Editing a nanobody against a polymerase nucleotidyl transferase domain protein

The target was a polymerase nucleotidyl transferase domain-containing protein from Acidobacteriota.

Target sequence: MQDFILAKRAEIADLCRKHHVRRLSIFGSAVRGDFDPATSDIDLLVEFSPQQVSGYSKNFWALEDSIVRLFGRKVDLIAEGSIKNPYILRRIQEQRQQLYAA

Starting nanobody, numbered sequentially along the chain: EVQLVESGGGLVRAGGSLRLSCAASLRGFSFSDTLMGWFRQDPGKEREFVAAIDVSDGDTSYPDSVKGRFTISKDNARNAVYLQMNNLKPEDTAVYYCAVKPLYGDTGLGPDYWGQGTQVTVSS

Co-folded model of the target and the binder:
Amino acid sequence: MQDFILAKRAEIADLCRKHHVRRLSIFGSAVRGDFDPATSDIDLLVEFSPQQVSGYSKNFWALEDSIVRLFGRKVDLIAEGSIKNPYILRRIQEQRQQLYAA
Amino acid sequence: EVQLVESGGGLVRAGGSLRLSCAASLRGFSFSDTLMGWFRQDPGKEREFVAAIDVSDGDTSYPDSVKGRFTISKDNARNAVYLQMNNLKPEDTAVYYCAVKPLYGDTGLGPDYWGQGTQVTVSS
């Protein structure tokens, strides 16, 4: 996991609590050895709390925007249950690292 | 296909109000099965989240910068959402974009759909 991400763990935890995140994980180039500071996006996998009665989707844009502002670069935020392609799911499961758990 | 048309932008003095409208044409998606919202952007900067509404139940979300001043609402009969902007400040000056994310289609792996934008300018 890239050091600039680890340096922001406390801020990430605050955002996750604010937006009712149950679990946040990072995958992609930021956890592999091929991150390019000039071009790479931050790839994140989110699961919102099941206790949230409504508005899981409303917190999606708010969380994504906040993380973009925190790191100053593009973030690809993906809802955990949304991945239907088993090849893509397996690749993500193999490389994911946890950033936050409630 | 998806078309979003914003309106209601303009020039207003600080402390004033504006109401933005977004009319949606959603072929292949039900209006009630969407997340809709507003973002804003200055030239050369990343877009900033402003407001979201879950059209199915009317539940809303705002960042702290606009909370208490801006209100998003929906009109299911017109397939429209609105942004009421009160107590406007010069820092609210931006192009405002309507956005939609289908809740039952593909996930966050694909792009959101965006309108063309409407300019809001708040003079001091």

All structures and outcomes here were computed, so they are plausible predictions that no measurement has verified.

Round 1. The edit was Gly37→Leu in the binder's CDR1, where the glycine only grazed the target's Trp61. When binding was assessed, the variant was predicted to bind less strongly than the starting design, which remained the baseline. It had no reliable pose from which to read new contacts. Glycine's lack of a side chain may have left room for the large tryptophan ring, room that a leucine would take up.

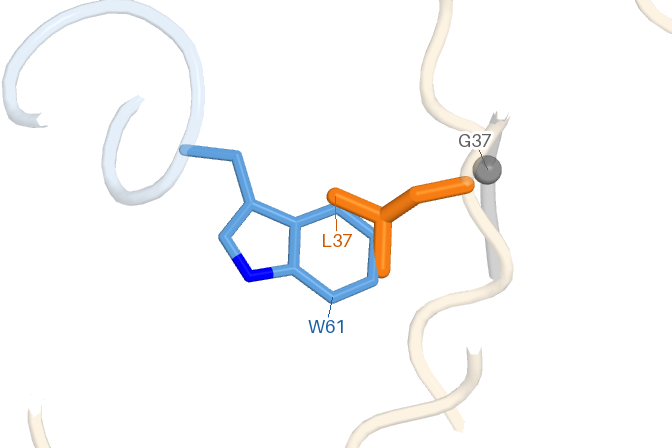
Gly37→Leu beside the target's Trp61, with the old side chain in gray, the new one in orange and target residues in blue. Only one of the repeated predictions is pictured each time, with dashes for its possible hydrogen bonds; some don't hold up in repeat predictions, and the text doesn't count them.

Round 2. The edits were Ser61→Leu + Lys101→Ile. The CDR2 serine brushed the target's Lys58, Asn59 and Ala62, while the CDR3 lysine lay against its Phe60 and Trp61. Following these edits, the binder was predicted to bind more weakly, and both were dropped. Its placement was uncertain. A short, branched isoleucine may not follow aromatic rings as well as lysine's flexible chain, though the leucine could equally have been responsible.

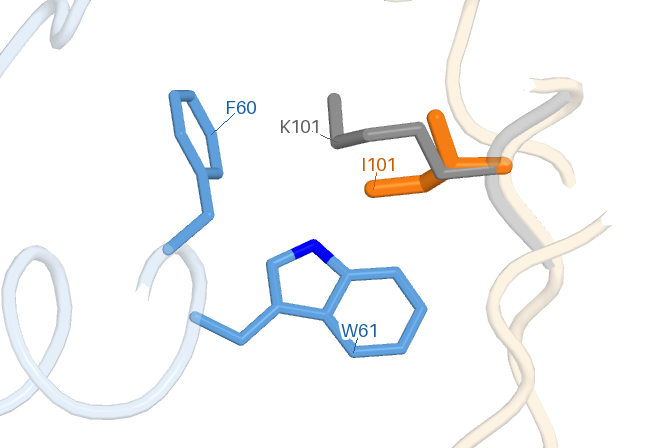
Lys101→Ile with the target's Phe60 and Trp61.

Round 3. Next came Ala99→Val + Asp112→Asn, both in CDR3. Both old residues rested against the target's Trp61, and the aspartate also hydrogen-bonded to it. Compared with the baseline, the pair produced tighter predicted binding and was carried forward. The new residues kept those contacts, and the binder's Thr107 gained a backbone hydrogen bond to the target's Tyr56. Valine may have filled the space by the ring better, and asparagine may have been cheaper to bury than a charge, but their contributions were not separated.

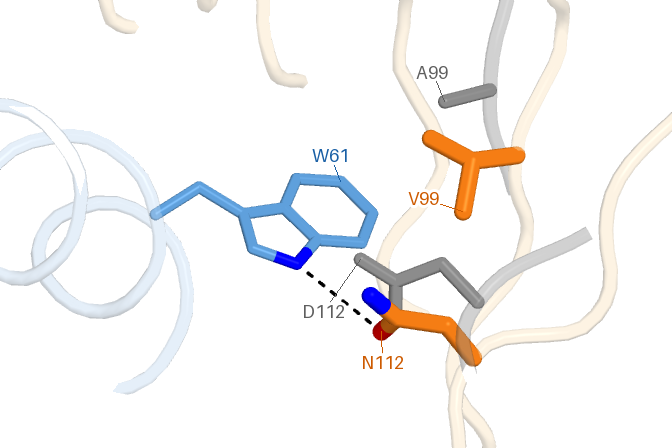
Asp112→Asn and Ala99→Val around the target's Trp61.

Round 4. The edits were Ser61→Glu + Tyr104→Asn. The serine now sat against the target's Lys58, and the CDR3 tyrosine made glancing contact with its Lys84. Computationally, this binder bound very unfavorably compared with the baseline, which stayed. No dependable pose emerged. A glutamate near a lysine looks attractive on paper, but it may have been too large for the spot, or the loop may have needed its tyrosine.

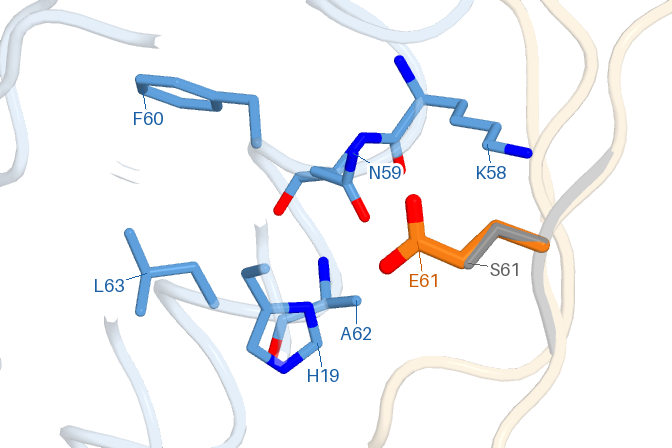
Ser61→Glu among target residues including Lys58, Asn59 and Ala62.

Round 5. This round tried Gly108→Ser + Leu109→Arg in CDR3. The glycine skimmed the target's Tyr56, Gly81 and Ser82. The leucine nestled against the target's Tyr56, Phe60 and Ala79, with a backbone hydrogen bond to its Ser82. The predicted result was a loss of binding relative to the baseline, so neither edit was kept. The complex could not be modelled with confidence. Putting a charge into a largely hydrophobic patch was one likely cost, and losing glycine's backbone freedom was another.

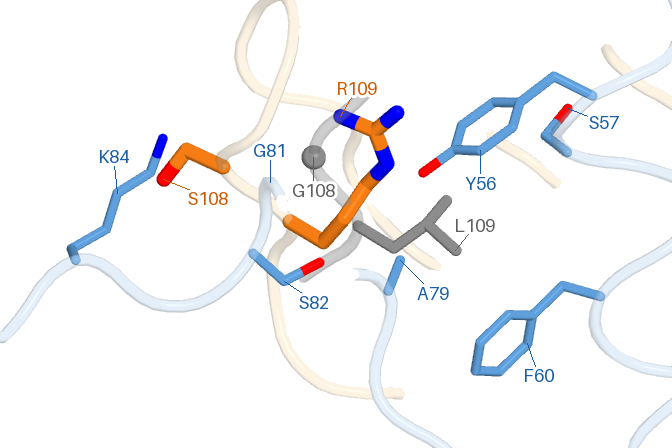
Leu109→Arg and Gly108→Ser near the target's Tyr56, Phe60, Ala79 and Ser82.

Round 6. The edits were Gly37→Thr + Tyr104→Phe, at residues that lightly touched the target's Trp61 and Lys84, respectively. The variant was predicted to bind far less strongly than the baseline and was set aside, with no trustworthy pose. Crowding at binder position 37 would fit round 1, while a need for the tyrosine's hydroxyl would fit round 4. This pairing could not distinguish them.

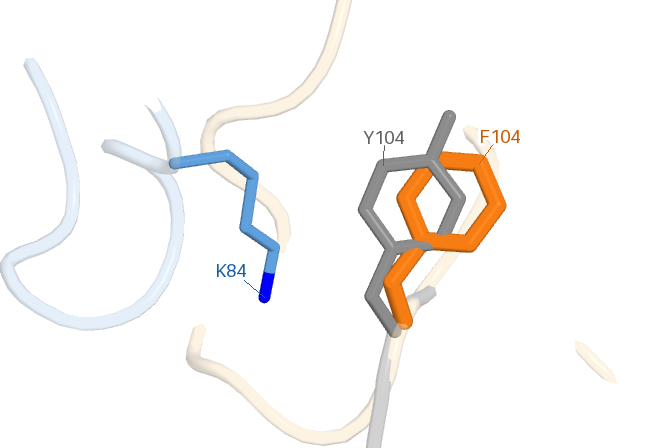
Tyr104→Phe beside the target's Lys84.

Round 7. Here the edits were Asp54→Ser + Thr107→Glu. The CDR2 aspartate hydrogen-bonded to the target's Ser57, and the CDR3 threonine made its backbone hydrogen bond to the target's Tyr56. After the swap, the binder was expected to bind more strongly, and it became the baseline. The new serine had no consistent contact, and the glutamate just reached the target's Lys84 and Asn85, but the pose shifted. The binder's Ser61 gained a hydrogen bond to the target's Asn59, its Lys101 met the target's Tyr56, and its Leu103 moved onto the target's Ser54. Packing on the target's Ser57 disappeared, as did a salt bridge from the binder's framework Glu48 to the target's Arg69. The gain probably reflected this reseating, since the edited residues' own contacts did not explain it.

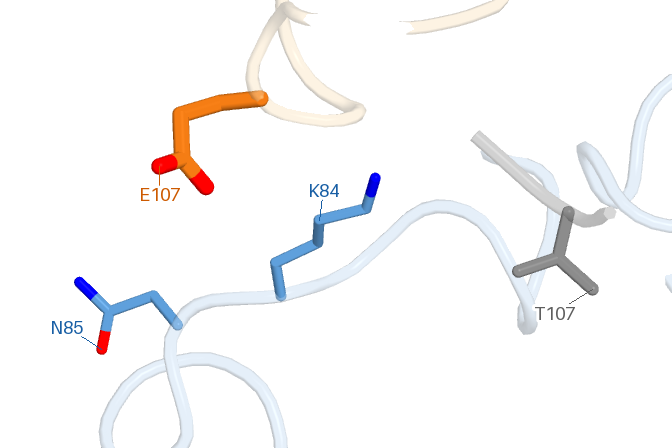
Thr107→Glu near the target's Lys84 and Asn85.

Round 8. The edits were Val100→Arg + Gly108→Lys in CDR3, where the valine had marginal contact with the target's Trp61 and the glycine with its Ser82. Against the baseline, they produced much looser predicted binding and were discarded. The variant found no convincing placement. Either long, charged side chain might have disturbed the loop's shape, and a need for glycine at binder position 108 would agree with round 5.

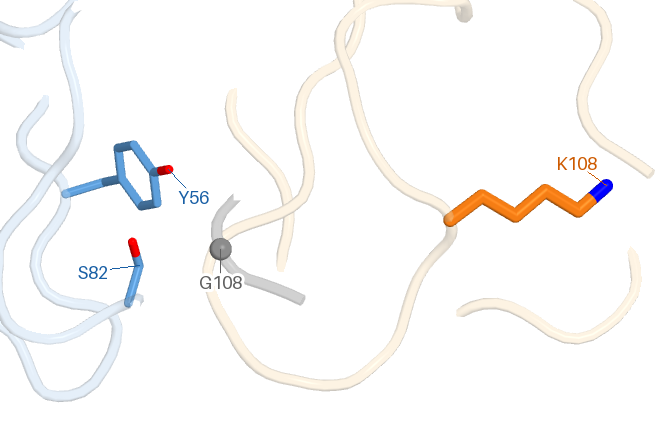
Gly108→Lys near the target's Tyr56 and Ser82.

Round 9. Next were Lys101→Arg + Pro111→Lys in CDR3. The old lysine lay across the target's Tyr56, Phe60 and Trp61, while the proline had no persistent target contact. Computationally, this binder bound favorably compared with the baseline, and both edits were adopted. Arg101 kept the aromatic packing and added hydrogen bonds to the target's Tyr56 and the backbone of its Leu77. The binder's Leu35, Ser54 and Pro102 also engaged that tyrosine, although its Ser61 lost the bond to the target's Asn59 and its Tyr104 left the target's Ser54. Arginine's flat guanidinium group can lie against rings while donating hydrogen bonds, making it the likelier contributor. Lys111 made no steady contact, but an effect on loop shape could not be excluded.

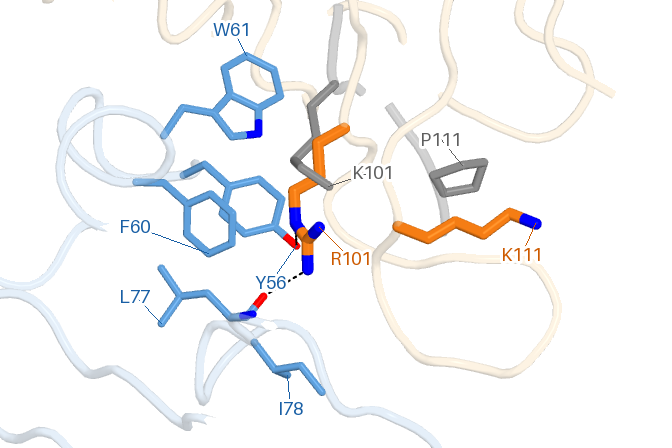
Lys101→Arg and Pro111→Lys, with the target's Tyr56, Phe60, Trp61 and Leu77.

Round 10. The edits were Arg101→Phe + Glu107→Thr. The arginine held the aromatic contacts and hydrogen bonds just described, while the glutamate grazed the target's Asn85 and Ile88. The modelled result was a large loss of binding relative to the baseline, which stood. No pose was well supported. Phenylalanine can pack against rings but cannot supply arginine's side-chain hydrogen bonds, a possible cause that this pair alone could not establish.

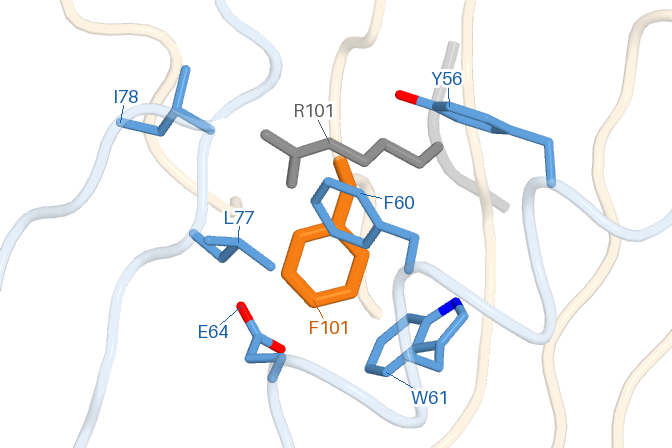
Arg101→Phe among the target's Tyr56, Phe60, Trp61 and Leu77.

Round 11. This round combined Val99→Glu + Pro102→Asn in CDR3. The valine pressed on the target's Trp61, and the proline's backbone hydrogen-bonded to its Tyr56. The variant was predicted to bind much less strongly than the baseline and went no further. Its binding geometry was unresolved. Burying a carboxylate where alanine and valine had both fitted was probably costly, and removing the proline may also have loosened the loop.

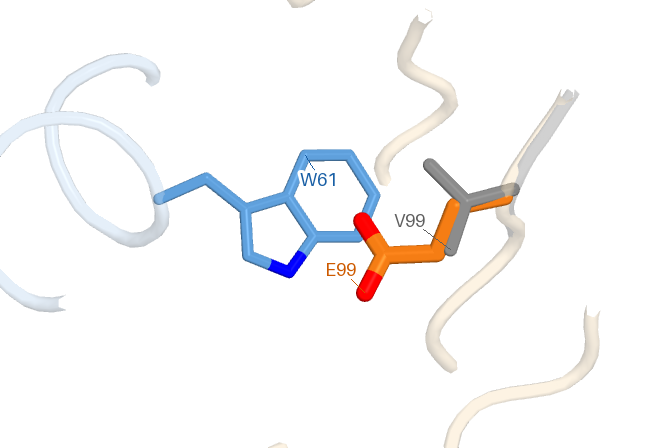
Val99→Glu beside the target's Trp61.

Round 12. The edits were Leu35→Asn + Ser61→Lys. The CDR1 leucine contacted the target's Tyr56, Phe60 and Trp61, and the serine leaned on its Lys58. Following these edits, predicted binding was far weaker, leaving the baseline unchanged. The model gave no firm pose. A polar amide would be a poor replacement for leucine among those rings. The lysine may also have been too large, as could the leucine and glutamate tried earlier at binder position 61.

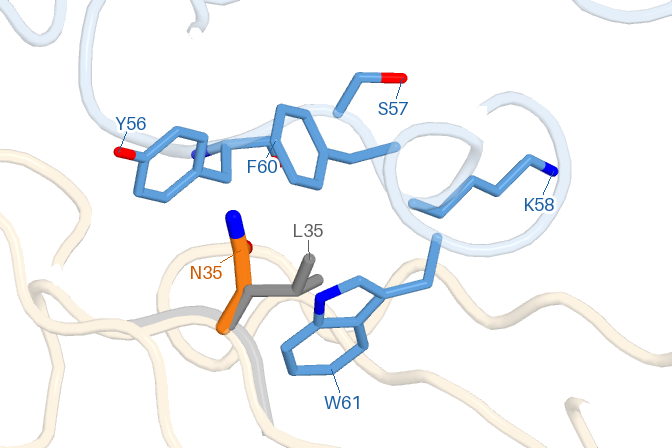
Leu35→Asn near the target's Tyr56, Phe60 and Trp61.

Round 13. Next came Ala52→Ile + Arg101→Val. The CDR2 alanine packed against the target's Trp61, and the arginine bridged the target's aromatic cluster and Leu77 backbone. Compared with the baseline, the pair produced far looser computed binding and was not retained. Again the placement was unreliable. Valine lacks arginine's reach and hydrogen bonding, and isoleucine may have crowded the tryptophan, so either could have done the damage.

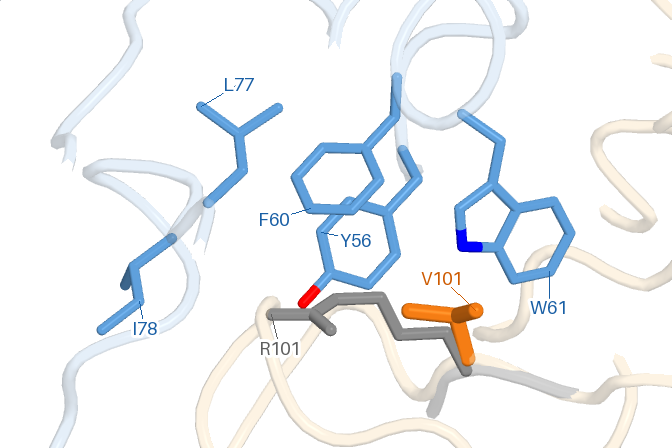
Arg101→Val with the target's Tyr56, Phe60, Trp61 and Leu77.

Round 14. The single edit was Glu107→Thr, restoring the original CDR3 residue in place of a glutamate that brushed the target's Asn85 and Ile88. Computationally, this binder bound favorably compared with the baseline and replaced it. The threonine had no lasting target contact, so the benefit was presumably indirect. The binder's Asp33 and Ser56 gained hydrogen bonds to the target's Ser54, and its Leu103 settled against the target's Gly55. The binder's Gly108 lost a backbone bond to the target's Asn85. This result pointed to Arg101→Phe as the harmful edit in round 10. It also suggested that Asp54→Ser had been the useful edit in round 7, although the background had since changed.

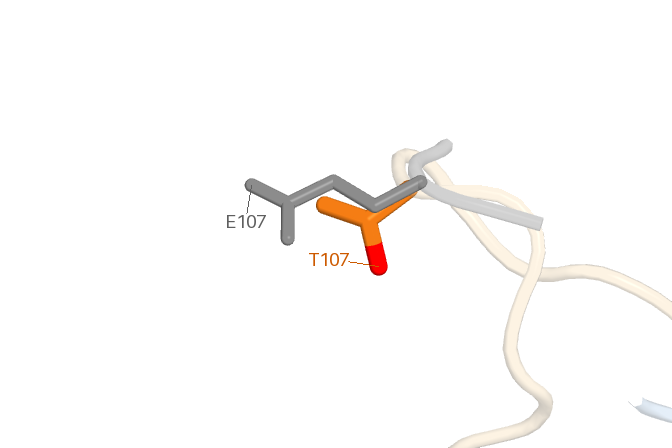
Glu107→Thr, with no target residue close enough to be drawn.

Round 15. The edit was Leu35→Asp, at the CDR1 residue lying against the target's Tyr56, Phe60 and Trp61. The predicted result was a large loss of binding relative to the baseline, so the leucine stayed. No credible pose was obtained. Because this edit came alone, it supported the reading from round 12 that the aromatic patch needed a hydrophobic partner here.

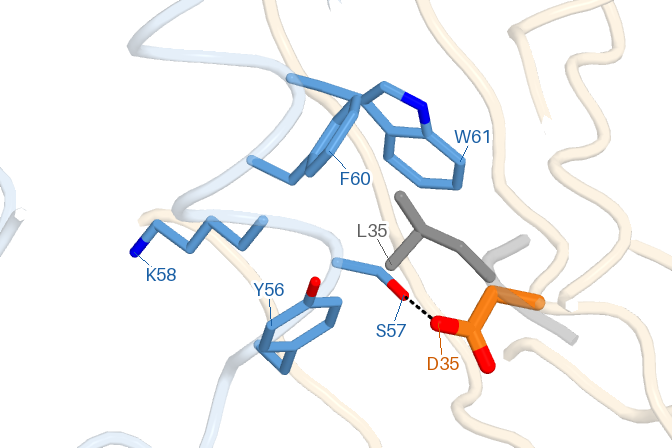
Leu35→Asp near the target's Tyr56, Phe60 and Trp61.

Round 16. The edits were Ser54→Thr + Gly108→Tyr. The CDR2 serine hydrogen-bonded to the backbone of the target's Tyr56, and the glycine shared a backbone-to-backbone hydrogen bond with its Lys84. The variant was predicted to bind far less strongly than the baseline and was dropped. Both bonds vanished: the threonine only skimmed the target's Ser57 and Lys58, and the tyrosine made no stable contact. The binder's Asp33 and Ser56 also released the target's Ser54, and its Asp59 stopped packing on the target's Lys58. New packing of the binder's Leu35 on the target's Ser57, and of its Leu109 on the target's Ser82, apparently did not compensate. Extra bulk at either position may have displaced the loops.

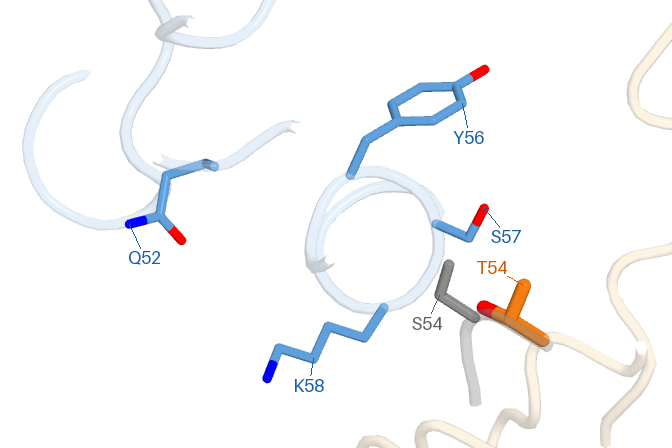
Ser54→Thr near the target's Tyr56, Ser57 and Lys58.

The best design was the one from round 14, carrying Asp54→Ser + Ala99→Val + Lys101→Arg + Pro111→Lys + Asp112→Asn. It was predicted to bind far better than the start, with a confidently modelled interface.

Final sequence: EVQLVESGGGLVRAGGSLRLSCAASLRGFSFSDTLMGWFRQDPGKEREFVAAISVSDGDTSYPDSVKGRFTISKDNARNAVYLQMNNLKPEDTAVYYCVVRPLYGDTGLGKNYWGQGTQVTVSS

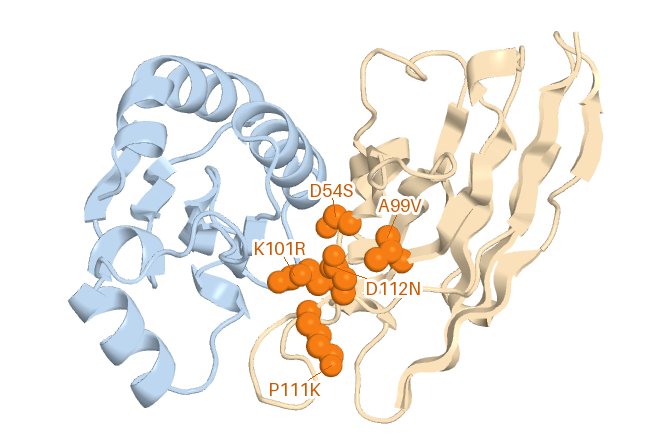
The whole final complex, with the target in pale blue, the binder in pale orange and side chains that differ from the start as orange spheres.

The predictions favored a binder built around the target's Tyr56, Phe60 and Trp61. On the binder, Leu35 and Arg101 covered that cluster, with the leucine providing hydrophobic packing and the arginine adding hydrogen bonds. The binder's Ala52, Val99 and framework Phe39 and Phe49 formed a nonpolar surround for the target's Trp61, while its Asn112 offered a neutral hydrogen-bond partner.

At the edges, the models favored small polar residues at binder positions 54 and 61, and threonine over glutamate at 107. The binder's Asp33 and Ser56 held the target's Ser54. In CDR3, Pro102, Leu103 and Gly108 made backbone hydrogen bonds, while Tyr104 and Leu109 packed along the target's stretch from Ile78 to Lys84.

The predictions argued most clearly against enlarging the binder's Gly37, putting a charge at its position 35, or trading its Arg101 for a purely hydrophobic residue. Charges at binder positions 99 and 109, bulk at 52, 54, 61 and 108, and replacements for Tyr104 also looked unfavorable, but those warnings rested on paired edits and were less certain.